Side-Chain Preferences of a Minibinder Against a Bacterial N-Acetyltransferase Domain

The target was a bacterial N-acetyltransferase domain-containing protein, of which the sequence used may represent a single domain.

Target sequence: MTELTTARLRLTPMTVADFDHLCRLWRDPAFTGQIGLPAMTPETVWLRLLRDIGHWQALGVGNWSIRRRDDSAFIGSVGIFDYRRDLVPVLGDLEVGWGLDPAFQGQGYAFEAVTEALRHADEDLKLARTTCMIAPDNAASFRLATKVGFTPWVEGDLRGEKIQLLERLRT

The site spanned a helix carrying Ala139, Phe142, Arg143 and Thr146, a loop at Phe150, and strands carrying Thr151 to Glu155, Gln164, Leu166, Glu167 and Leu169. A 71-residue minibinder faced this surface with two helices.

Starting binder sequence: SLTPEEKKEIRKILYPILRAHMAEVQKLRGELAAVKASGSGDEARIAELERQIAEGREKKRKVWIVIVDLL

All structures and binding effects described here were predicted by a model, and experiments might show otherwise. Each mutant carried one mutation in the binder and was compared with the parent sequence, the best design up to that point.

(1) Trp64→Met replaced a residue in the binder's second helix that packed against the target's Phe142, Thr146, Pro152 and Leu166 and hydrogen-bonded to Thr146. The modelled interaction became much weaker. Methionine kept Phe142 and Pro152 and reached Gln164, but lost Thr146 and Leu166, while nearby binder contacts shifted. A flexible chain probably could not replace the broad indole ring and its hydrogen-bond donor.

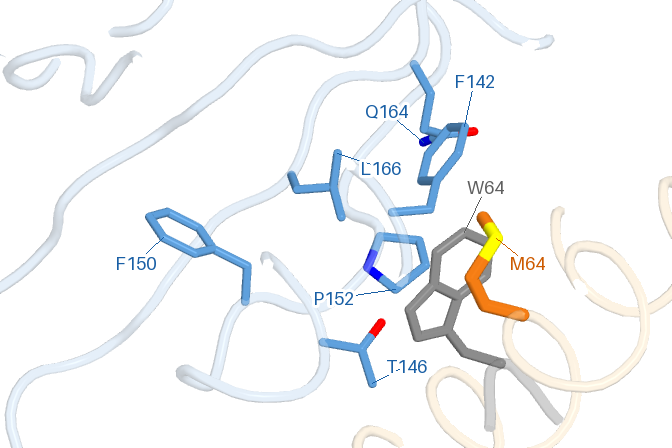
Trp64→Met is shown with the target's Phe142, Thr146, Pro152 and Leu166, with the old side chain in gray, the new one in orange and target residues in blue. Throughout, dashed lines are the polar contacts of just the one model drawn; the text goes by what most predictions agree on, which may be fewer bonds.

(2) Trp64→Ser exchanged the same ring, which bridged the target's helix and strands, for a small hydroxyl side chain. This mutant came out far behind in the prediction. It could not be placed on the target reliably, plausibly because serine left most of the ring's space empty.

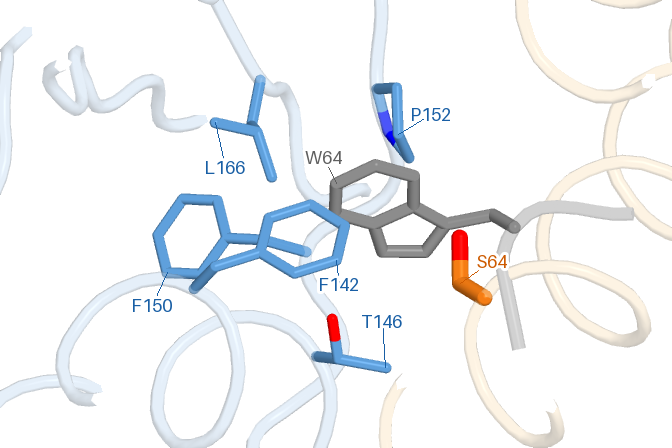
Trp64→Ser is shown with the target's Phe142, Thr146, Pro152 and Leu166.

(3) Arg19→Pro altered a first-helix residue that lay against the target's Glu155 and formed a salt bridge with it. A far weaker binder was expected. No dependable bound arrangement emerged. Proline removes the charge and lacks the backbone NH used in helical hydrogen bonding, so it may also have distorted the helix.

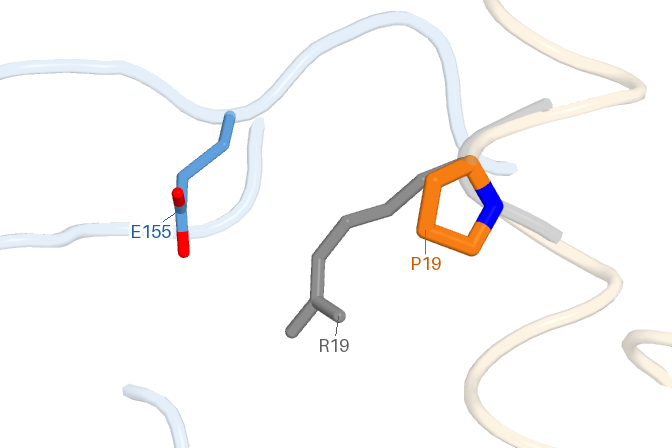
Arg19→Pro is shown with the target's Glu155.

(4) Arg19→Ala shortened the same partner of Glu155 to a methyl group. The modelled interaction weakened. Alanine made no persistent contact, and the binder's Met22 lost its packing on the target's Val154. Since alanine suits helices, the cost probably came from removing a long, positive side chain near the acidic residue.

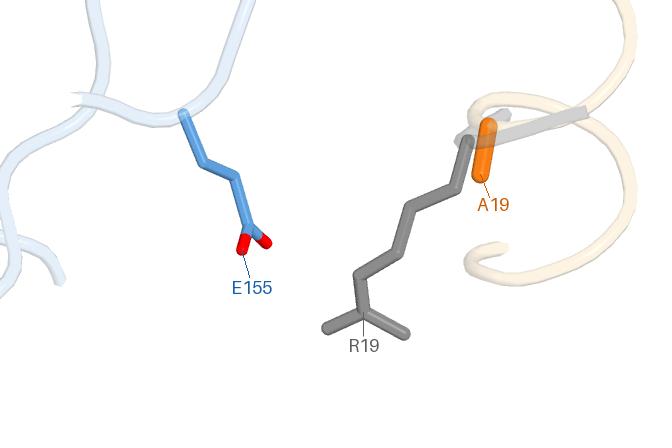
Arg19→Ala is shown with the target's Glu155.

(5) Leu71→Arg changed the binder's last residue, which rested on the target's Ala139 and Phe142. The prediction put this mutant well behind the parent sequence. Arginine retained both contacts and added a hydrogen bond to the backbone of the target's Pro136, while the binder's Val68 reached Phe142. These contacts did not explain the decline, although a charge may have been unwelcome beside a nonpolar patch and the target's positive Arg143.

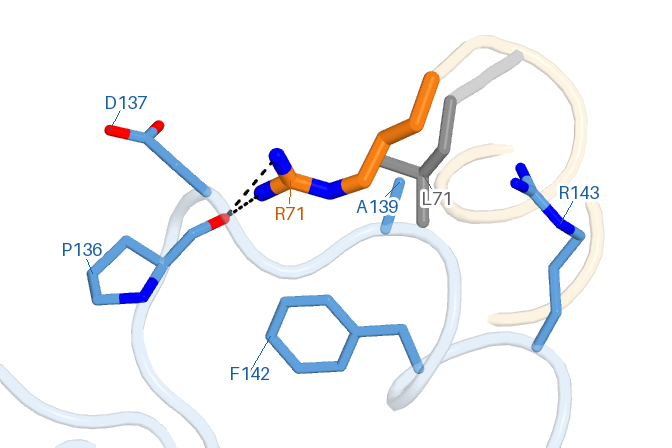
Leu71→Arg is shown with the target's Pro136, Ala139, Phe142 and Arg143.

(6) Trp64→Tyr substituted another aromatic residue for the tryptophan lying against Phe142, Thr146, Pro152 and Leu166. The modelled interaction was much weaker, and the binder's placement was uncertain. Aromatic character alone seemed insufficient, perhaps because tyrosine has a smaller ring and holds its donor in a different position.

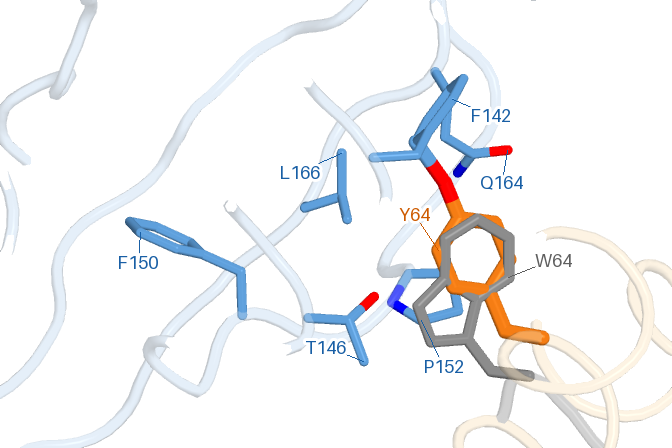
Trp64→Tyr is shown with the target's Phe142, Thr146, Pro152 and Leu166.

(7) Trp64→Gln put an amide in place of the ring that packed on the target and hydrogen-bonded to Thr146. The mutant was expected to be a much weaker binder, and it had no reliable position on the target. Glutamine can donate a hydrogen bond, but it presumably offered too little nonpolar surface.

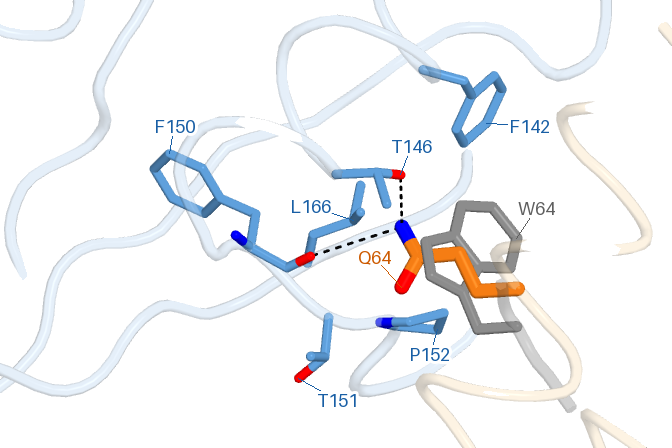
Trp64→Gln is shown with the target's Phe142, Thr146, Pro152 and Leu166.

(8) Leu71→Glu made the terminal residue, previously against Ala139 and Phe142, acidic. It came out far behind in the prediction. Glutamate touched Ala139 but no longer Phe142. Together with the arginine mutant, this suggested that the patch preferred a hydrophobic side chain to a charge of either sign.

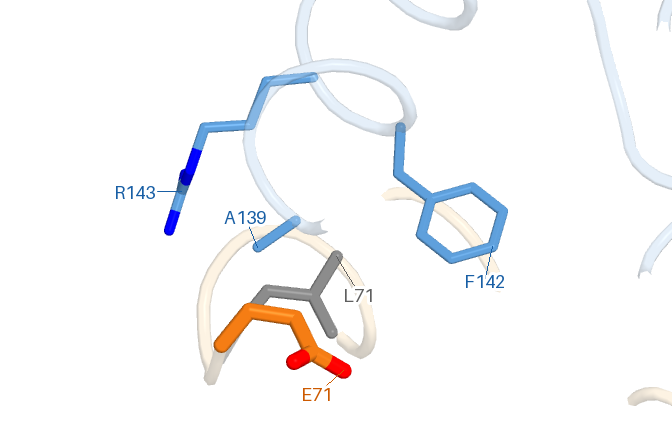
Leu71→Glu is shown with the target's Ala139, Phe142 and Arg143.

(9) Arg57→Lys changed a second-helix residue that formed a salt bridge with the target's Glu167 and packed on Leu169. The modelled interaction weakened greatly. Despite its positive charge, lysine lost the salt bridge and only grazed Leu169, and the binder's Arg61 lost contact with the target's Thr151. Arginine's longer reach and flat guanidinium group were probably needed to engage both partners.

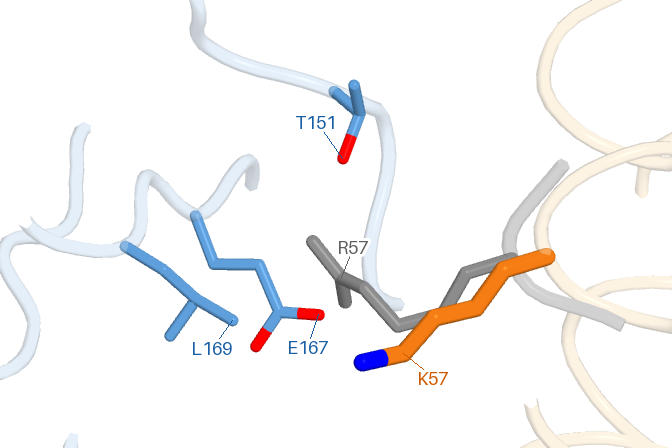
Arg57→Lys is shown with the target's Thr151, Glu167 and Leu169.

(10) Lys62→Ile altered a second-helix residue that had no lasting contact with the target. A weaker binder was predicted. Isoleucine made no lasting contact either, so the interface offered no explanation, and any effect on the binder's own helix remained conjecture.

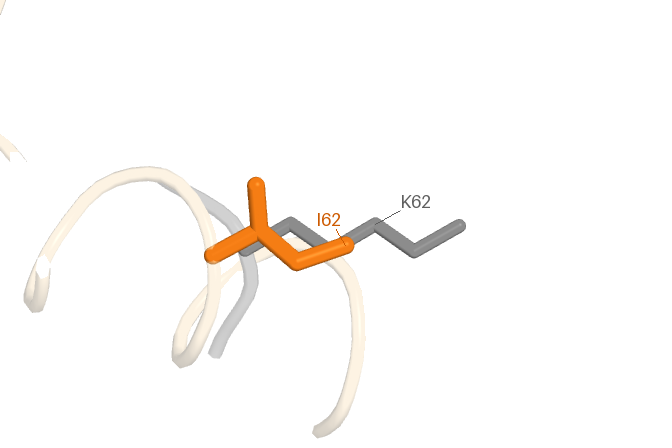
Lys62→Ile is shown with no target residue close enough to be drawn.

(11) Val68→Tyr enlarged a second-helix residue that packed on the target's Arg143. The mutant fell far behind in the prediction. Tyrosine touched Phe142 and Thr146 as well as Arg143, and the binder's Arg57 and Ile65 gained contacts. However, the binder's Gln26 lost its hydrogen bond to Trp153, its Lys60 stopped packing on Pro152, and its Arg29 approached the target's like-charged Arg129. The bulky ring may have shifted the whole binder.

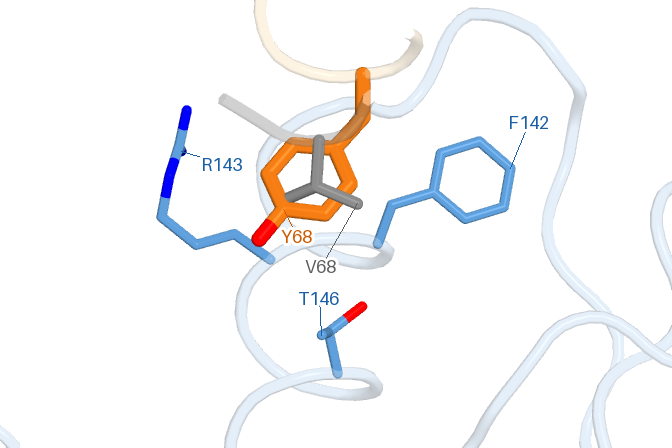
Val68→Tyr is shown with the target's Phe142, Arg143 and Thr146.

(12) Arg19→Lys exchanged the residue salt-bridged to Glu155 for another long, basic one. The modelled interaction was essentially unchanged, and the parent sequence was kept. Lysine only brushed Glu155, and the binder's Gln26 lost its hydrogen bond to Trp153. Given the alanine result, a nearby positive charge may have sufficed without a close salt bridge.

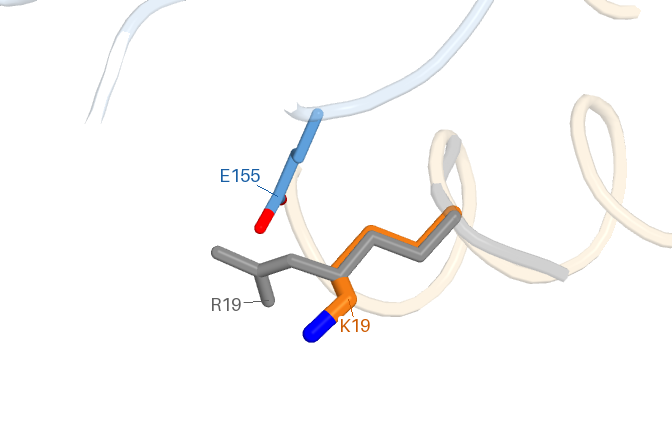
Arg19→Lys is shown with the target's Glu155.

(13) Gln26→Glu placed a negative charge on a first-helix residue that hydrogen-bonded to the target's Trp153. This mutant was expected to be a stronger binder and became the parent sequence. Glutamate kept a hydrogen bond to Trp153 and added packing against Trp153 and Val154. A carboxylate is a stronger acceptor than an amide, which may have secured the side chain against this strand.

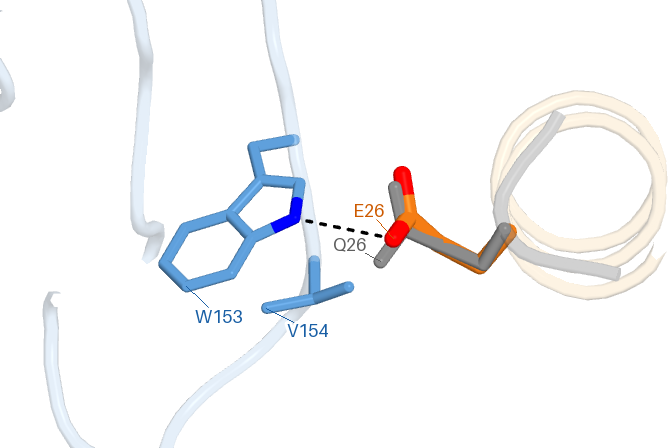
Gln26→Glu is shown with the target's Trp153 and Val154.

(14) Val68→Ser made the residue resting on Arg143 smaller and polar. The modelled interaction became far weaker. Serine scarcely reached Arg143 and Thr146, and packing was lost between the binder's Met22 and Val154 and between its Trp64 and Leu166. With tyrosine also disfavored, the position appeared to suit a compact hydrophobic group.

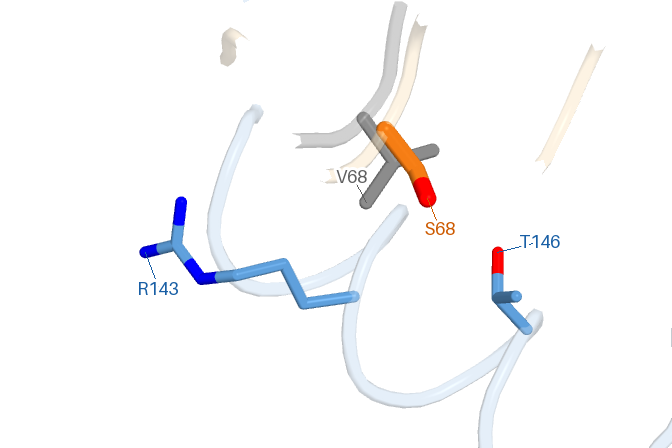
Val68→Ser is shown with the target's Arg143 and Thr146.

(15) Lys60→Val replaced a second-helix residue that packed on the target's Pro152 and hydrogen-bonded to its backbone. The mutant came out ahead in the prediction and became the parent sequence, retaining Glu26. Valine gave up the hydrogen bond but packed on both Thr151 and Pro152, while the binder's Met22 and Glu26 lost contact with Val154. A short, branched, nonpolar side chain probably fitted this strand better than a flexible, charged one.

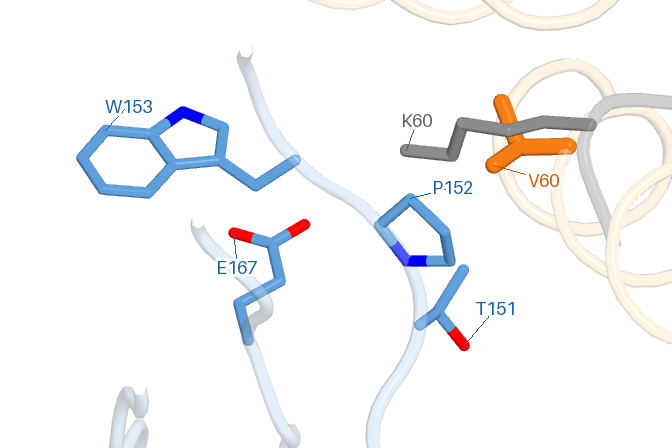
Lys60→Val is shown with the target's Thr151, Pro152, Trp153 and Glu167.

(16) Val60→His introduced an imidazole ring where valine lay against Thr151 and Pro152. A much weaker binder was expected. Histidine kept Pro152 but lost Thr151, which the binder's Arg61 now touched. The rigid, more polar ring seemed to fit less well than valine.

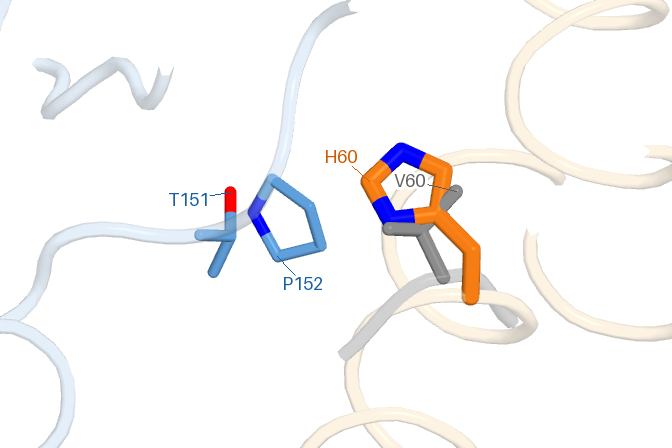
Val60→His is shown with the target's Thr151 and Pro152.

(17) Ile65→His changed a second-helix residue that lay just within reach of the target's Thr146. The mutant came out about level in the prediction, and the parent sequence stayed. Histidine packed on Thr146, but this peripheral contact apparently added little.

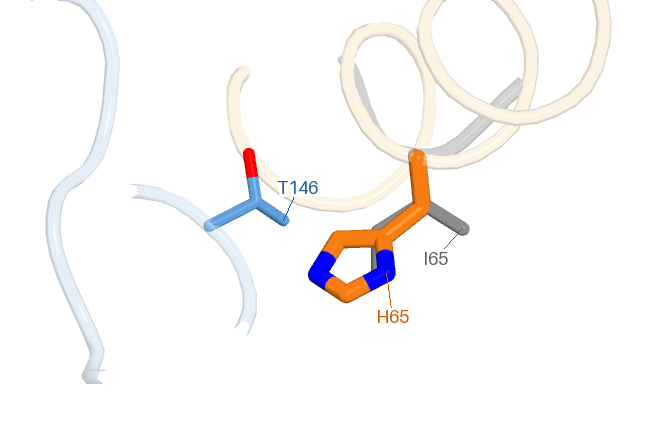
Ile65→His is shown with the target's Thr146.

The best design overall carried Gln26→Glu and Lys60→Val. It was expected to be a much stronger binder than the starting design, and its interface was predicted with confidence.

Final binder sequence: SLTPEEKKEIRKILYPILRAHMAEVEKLRGELAAVKASGSGDEARIAELERQIAEGREKVRKVWIVIVDLL

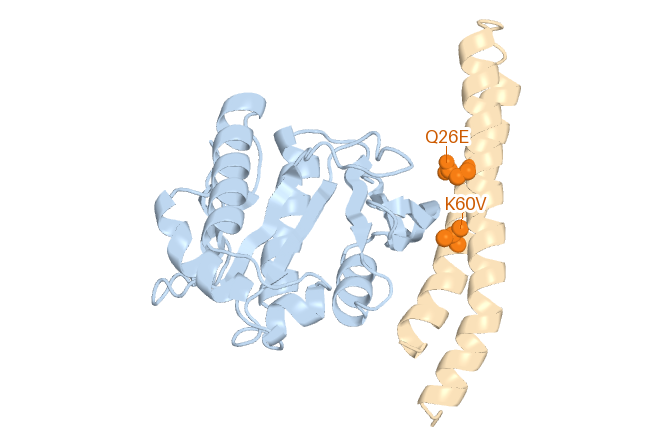
The final complex is shown with the target in pale blue, the binder in pale orange and the side chains that differ from the start as orange spheres.

Taken together, the predictions favored a hydrophobic core on the binder's second helix and terminus. Position 64 called for tryptophan, spanning the target's Phe142, Thr146 and Pro152 and hydrogen-bonding to Thr146. Around it, they favored valine at 60 against Thr151 and Pro152, valine at 68 against Arg143, and leucine at 71 against Ala139 and Phe142. Among the charged positions, they preferred glutamate at 26 for Trp153, arginine at 57 for Glu167 and Leu169, and either arginine or lysine at 19 near Glu155. The binder's Leu18, Met22 and Arg29 also contacted the target's strands but were never varied.

The predictions disfavored every replacement tried for Trp64, a charged residue at 71, tyrosine or serine at 68, histidine at 60, lysine at 57, proline or alanine at 19, and isoleucine at the noncontacting position 62. In the model, side chains of suitable size and polarity served this surface better than those that merely added contacts.